# Designing a minibinder against a Spiroplasma PTS subunit IIA

This site on the Spiroplasma PTS sugar transporter subunit IIA mixes exposed hydrophobic side chains with histidines, charged groups and loop backbone. A binder had to cover the oily parts without leaving polar groups stripped of water and short of partners. All structures and binding effects here were computed, and only experiments could confirm them.

Target sequence: MEKNQILKPEQIFLDIDESSQKETFIKIASVAKELNFINKEKKLIKAFYKREKESSTGFGDGFAIPHARNNDIKKPGIFFLRLKDGVEWDALDGNPVKIVIALIVPLDKASDTHLELLSKVAQRIIKPEVQKVLSTSKDKEKILKELMG

Starting binder, a helical design of 94 residues: MKEKLVMLANSLRNVVVDYFLGWGNKEEFYKSLDYIAKKILEYKEEAKELYKEFIKLLKDAAKGKETAKDKKELEEKLKDVLKKADKEFEKILQ

Backbone model:
Amino acid sequence: MEKNQILKPEQIFLDIDESSQKETFIKIASVAKELNFINKEKKLIKAFYKREKESSTGFGDGFAIPHARNNDIKKPGIFFLRLKDGVEWDALDGNPVKIVIALIVPLDKASDTHLELLSKVAQRIIKPEVQKVLSTSKDKEKILKELMG
Amino acid sequence: MKEKLVMLANSLRNVVVDYFLGWGNKEEFYKSLDYIAKKILEYKEEAKELYKEFIKLLKDAAKGKETAKDKKELEEKLKDVLKKADKEFEKILQ
Repeated sequence: MEKNQILKPEQIFLDIDESSQKETFIKIASVAKELNFINKEKKLIKAFYKREKESSTGFGDGFAIPHARNNDIKKPGIFFLRLKDGVEWDALDGNPVKIVIALIVPLDKASDTHLELLSKVAQRIIKPEVQKVLSTSKDKEKILKELMG
Repeated sequence: MKEKLVMLANSLRNVVVDYFLGWGNKEEFYKSLDYIAKKILEYKEEAKELYKEFIKLLKDAAKGKETAKDKKELEEKLKDVLKKADKEFEKILQ
């Protein structure tokens, strides 16, 4: 089953000018609000920072998967941002981040797929053939397909 | 190869953190650990026995989440688990 409903081309941004972790969080929150995933941009930005404070979401090799879960998030969403230049993310391997894959999940009461989705994204981005597409393709549909499988 | 192991280790760290934050249930947590473990072994099979002990350590430490009395104790337990996990992963990277 494809999970394309949580990631659409309108949630993919290629070679954008954002040049800091803060600017990427602001961009993600703006898009998430515009696409009706959330009501309050500041609340999502705060949630990203609160999560980063626990342990960096910089996964290495230029990738970060910032993620947040709160009661303002209406539906699960993935947002893909490829930055023109690497930005500081306190990643464990010491490298700047160029590819940001944000995950937002509603705060619900049931057993959910948050950890599975996080793990799935992480497993996709370690594959060299996937990394190459995510780093170089200008085709949003191709990026969507490689990330979601 | 080493970069991929680091990325997988970071995946494990994030799964542990998210579980301690209450994002996901125990069953999902164990499935995620086992899934990531299988991926690590694809890159370094010779670490198999060490990795079995590492996963067991993470599962045992995660039980400490359920015994924490307040938020401060939970944060202390999380810091302890992450510190132990980092030490064990450095052995796997050797």

Each variant was built from, and compared with, the best design so far, called the incumbent.

## Helix 1 and its surroundings

The first change was N14F, in the binder's helix 1, where asparagine had hydrogen-bonded to target R51 and rested against F59 and H67. The variant was predicted to bind better and became the incumbent. Phenylalanine gave up the hydrogen bond but reached target T57, F59, I65, H67 and L118. Covering this largely nonpolar patch probably outweighed that loss and a few lost contacts nearby.

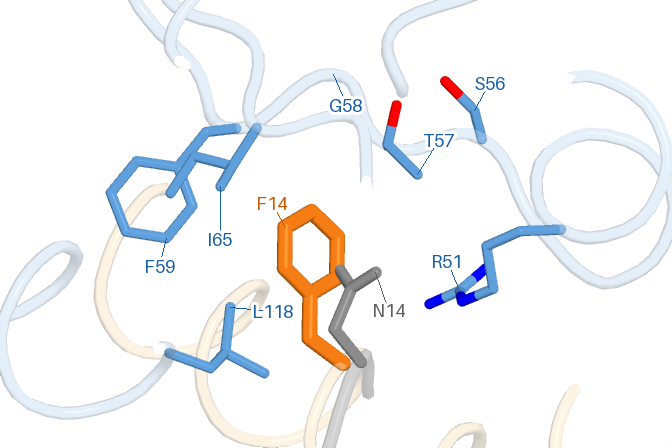
N14F among target R51, F59, I65 and L118, with the old side chain gray, the new one orange and target residues blue. These views use one predicted model apiece and draw its polar contacts as dashes; some don't hold up in repeat predictions, and the text doesn't count them.

Next came R13Q/V17L/N25Y/S32A. Binder R13 had hydrogen-bonded to target S55 and touched L92, V17 had leaned on target R51, and binder N25 and S32 had only grazed the surface. The calculation strongly disfavored this combination. It yielded no reliable bound structure, so the damage could not be traced to any one change.

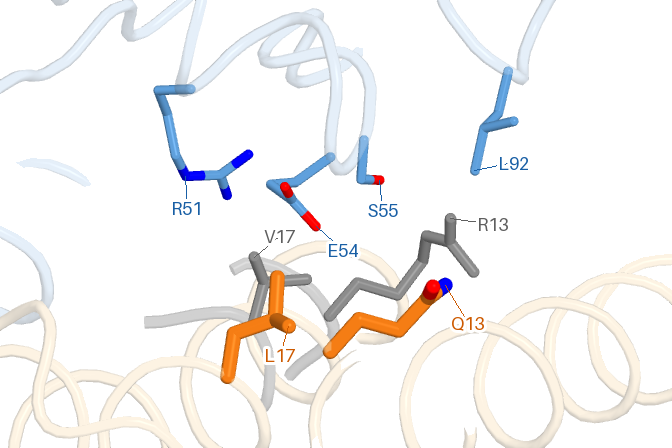
V17L and R13Q near target R51, E54, S55 and L92, with the variant overlaid on the earlier pose.

In E3L/K39E/Y43F/F89D, the replaced binder residues had contacted target D61, Q123 (faintly), I126 and L92, respectively. Predicted binding was about the same, and the incumbent stayed. None of the new side chains kept a steady contact, while binder R13 gained hydrogen bonds to the backbone of target S56 and G58. The lost contacts were perhaps minor, or offset by those gains.

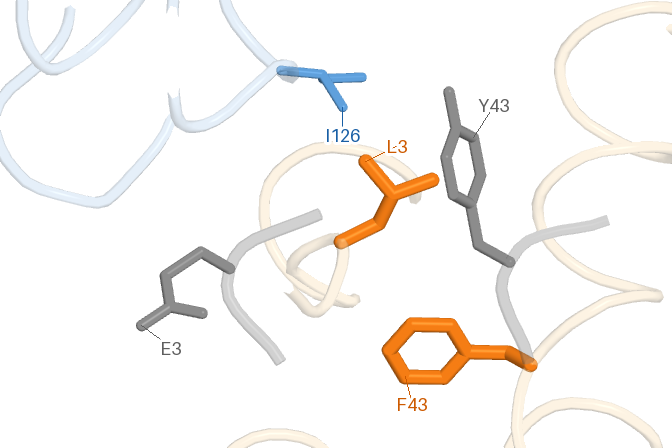
E3L and Y43F with target I126, the old binder overlaid on the new pose.

E3D/L8I/D18R/L21F replaced binder residues lying against target D61, I126 and E54, along with binder D18, which had formed a salt bridge with target R51 and hydrogen bonds to H67 and H114. This variant was predicted to bind far more weakly. No dependable pose emerged. Putting a positive charge beside target R51 was a plausible cause, though it was not tested alone.

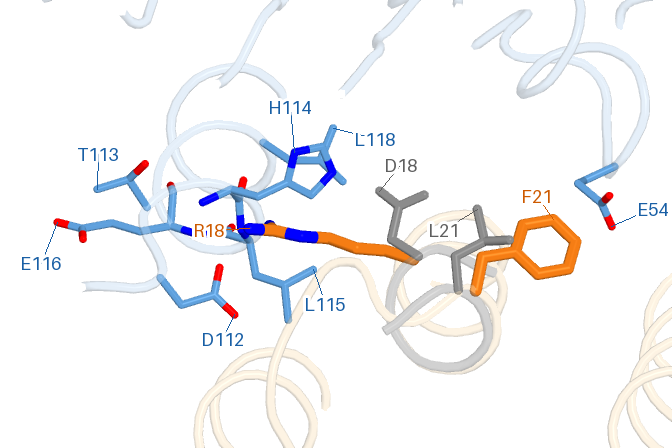
D18R and L21F near target E54, D112 and H114, with the variant overlaid on the earlier pose.

## The target face around S119 and A122

S11M/F14M/L82M altered binder S11, which had skimmed target F59, A122, Q123 and I126; binder F14, in its nonpolar patch; and binder L82, loosely near target E54 and S55. The set was predicted to be harmless but no help, and was not kept. Binder M11 settled against target F59, S119 and A122, M14 lost target I65 and H67, and M82 made no lasting contact. Gains and losses may have canceled.

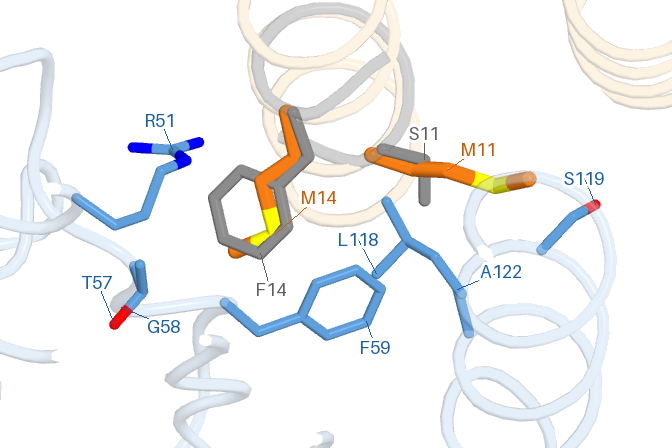
F14M and S11M beside target F59, L118, S119 and A122.

S11Y/V15W/D18Y/L21Q revisited binder S11, the polar anchor D18 and L21 beside target E54, and also replaced binder V15, which had brushed target L115 and L118. Together these changes were predicted to impair binding severely. The complex could not be modeled with confidence. Three new aromatic side chains may have crowded the interface, and the salt bridge partner for target R51 was again missing.

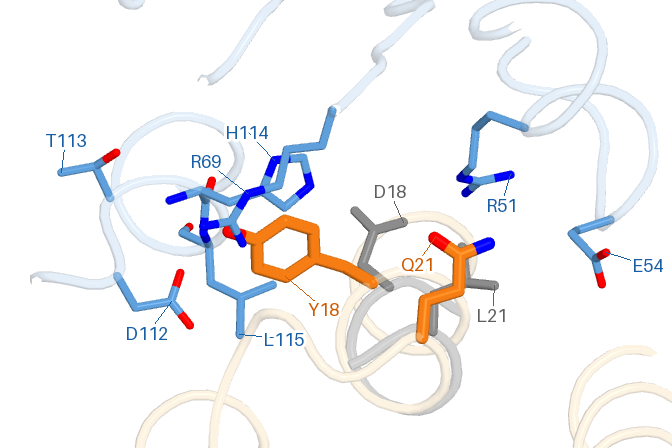
D18Y and L21Q near target R51, E54, R69 and H114, with the variant overlaid on the earlier pose.

S32Y enlarged a serine on binder helix 2 that had scarcely reached target S119. The calculation showed no real preference, so serine stayed. Tyrosine did lie against target S119, but contacts with target G60 and I126 slipped elsewhere, possibly offsetting it.

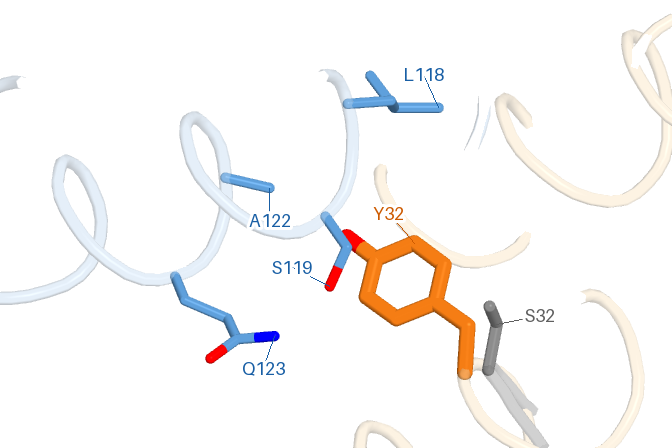
S32Y beside target L118, S119, A122 and Q123.

S11H returned to the small binder residue loosely facing target F59, A122, Q123 and I126. It was predicted to bind more tightly and became the incumbent. Histidine pressed against target F59, S119 and A122, as methionine had, and added a hydrogen bond to S119. Filling the gap while supplying a polar partner likely suited this mixed surface.

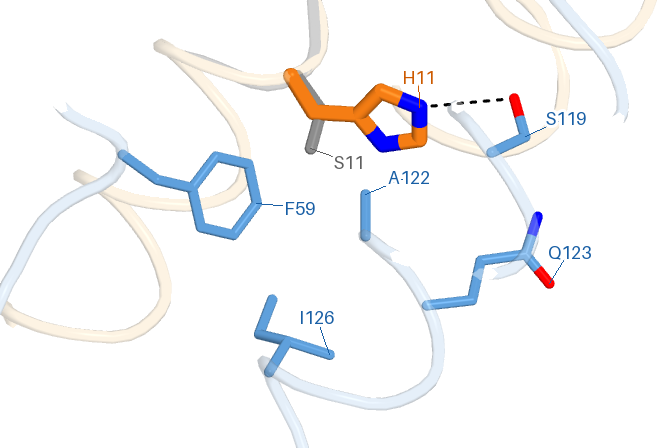
S11H among target F59, S119, A122, Q123 and I126.

## The target loops and the rim

V6I/N10S/L21K/E28D came next. Binder V6 had grazed target F59, G60 and D93, and binder N10 had hydrogen-bonded to the target F59 backbone. Binder L21 had lain on target E54, and binder E28 on target L115 and the similarly charged E116. The calculation favored this variant, and all four changes were carried forward. Binder I6 reached target L92 and D93, and S10 bonded to the backbone of both target G58 and F59. Binder K21 sat loosely near target E54, while D28 remained close to E116's negative charge. A closer fit to the loops may have helped, but no change was isolated.

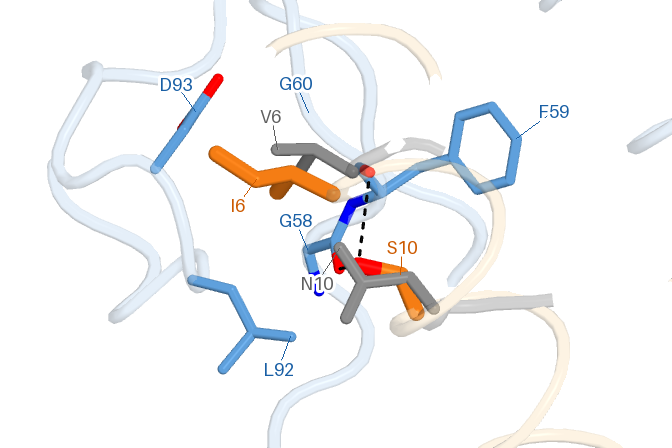
N10S and V6I against target G58, F59, G60, L92 and D93.

F89A trimmed a residue on binder helix 4 that had only flanked target L92. The variant was predicted to bind worse and was dropped. Alanine made no steady contact, but so small a loss did not explain the result, especially as the earlier set containing F89D had been tolerated.

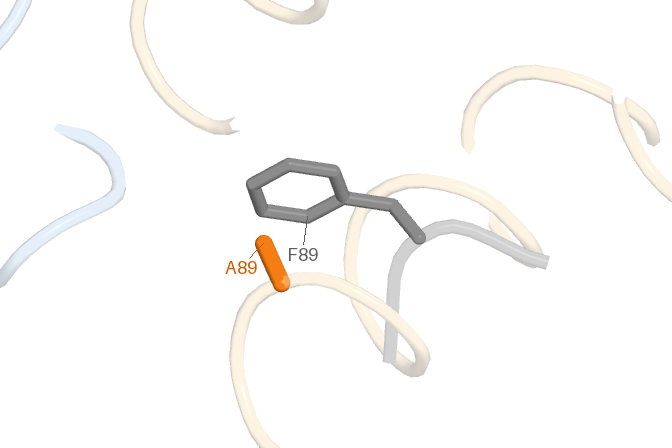
F89A, with the old binder overlaid on the new pose and no target residue near enough to draw.

Y35W swapped one binder aromatic for another at a position resting on target Q123. Predicted binding was essentially unchanged, and tyrosine was retained. Tryptophan touched the same residue, its larger ring apparently finding nothing more to cover.

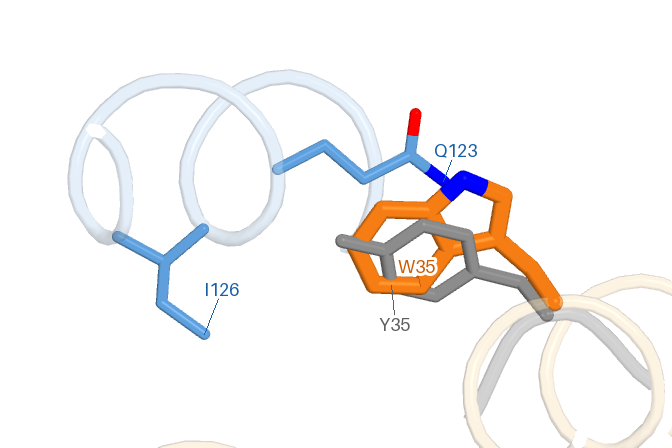
Y35W beside target Q123 and I126.

R13F replaced the binder arginine that had hydrogen-bonded to target S55. This change was predicted to be harmful and was discarded. Phenylalanine could not make that bond and merely brushed target L92, suggesting that this position needed a polar reach.

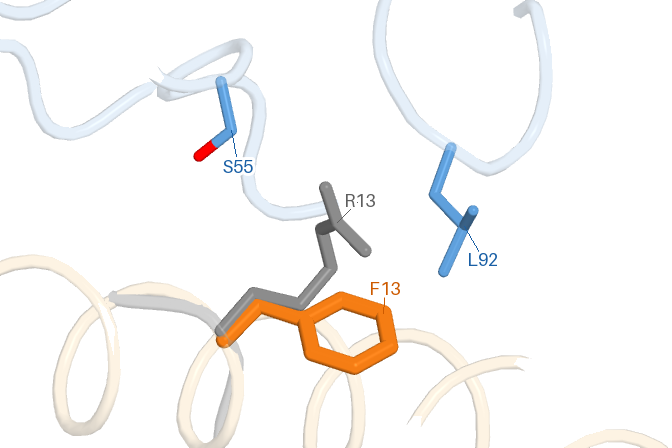
R13F near target S55 and L92.

V17I/F29M/Y35F changed binder V17, seated on target R51 and E54; binder F29, on target L115; and binder Y35, on target Q123. The variant was predicted to bind more weakly, leaving the incumbent in place. Binder I17 and M29 held their partners only loosely, while F35 kept its contact and F14 lost target I65. Poorer packing was a likely cause, although the blame could not be divided.

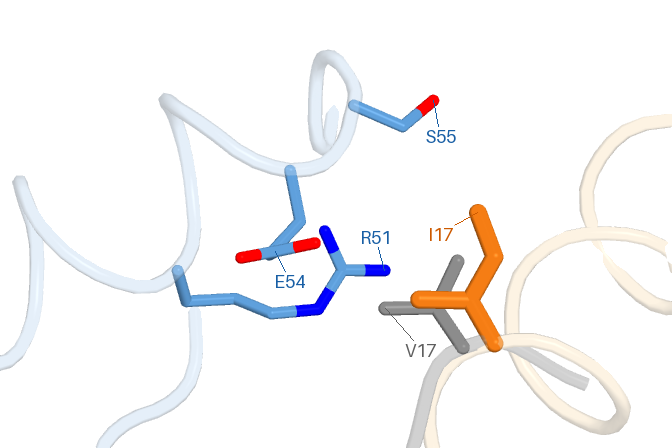
V17I near target R51, E54 and S55.

## The binder loop and outlying positions

In N25P/L33I/E88I, only binder N25 had made a steady contact, a hydrogen bond from the loop to the target D112 backbone. The combination was predicted to improve binding and became the incumbent. Proline just skirted target D112 and L115, and neither isoleucine engaged the target. The contacts did not explain the gain; a stiffer binder loop was one possibility.

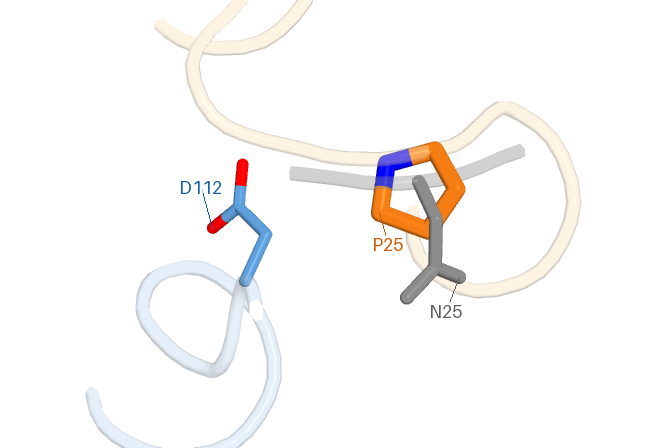
N25P beside target D112.

F20M/K71P/K87E altered three binder residues that had no consistent contact with the target. The calculation rated it about level with the incumbent, which stayed. The replacements also remained unengaged, and a new hydrogen bond from binder S32 to target S119 brought no evident benefit.

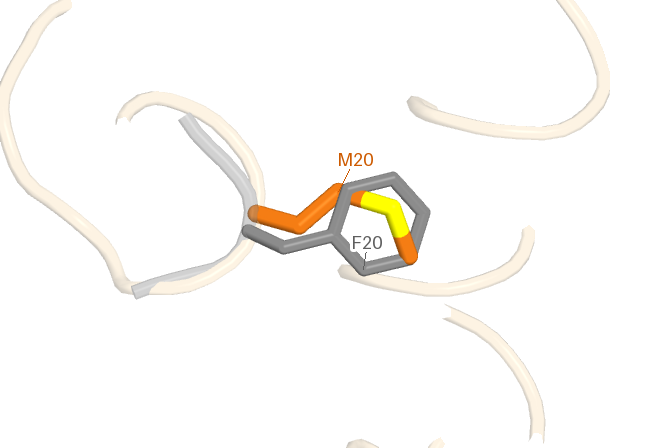
F20M, with no target residue near enough to draw.

## What the target wants

The best design carried V6I/N10S/S11H/N14F/L21K/N25P/E28D/L33I/E88I. It was predicted to bind far better than the start, with a confidently modeled interface.

Final binder: MKEKLIMLASHLRFVVVDYFKGWGPKEDFYKSIDYIAKKILEYKEEAKELYKEFIKLLKDAAKGKETAKDKKELEEKLKDVLKKADKIFEKILQ

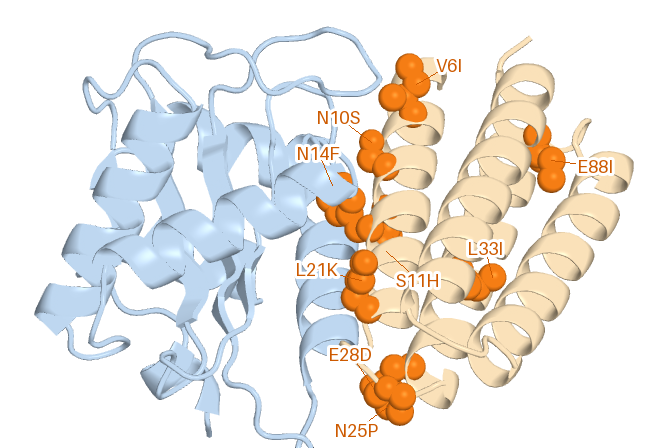
The final complex, with the target pale blue, the binder pale orange and side chains differing from the start as orange spheres.

The predictions favored an interface carried by binder helix 1, with a large hydrophobic side chain at position 14 covering target F59, I65 and L118, histidine at 11 against target S119 and A122, and arginine at 13 reaching target S55. Binder D18 kept its bonds to target R51, H67 and H114, beside the unvaried binder W23, which covered target H67 and R69.

With less certainty, they favored isoleucine at binder position 6, serine at 10 for the target's loop backbone, proline at 25, and lysine at 21, which formed a salt bridge with target E54 in the final model. Extra bulk at binder 32 or 35 brought no predicted gain. The changes to avoid were R13F and F89A, each disfavored alone, and probably replacing binder D18 or enlarging V17, though those were tried only alongside other changes.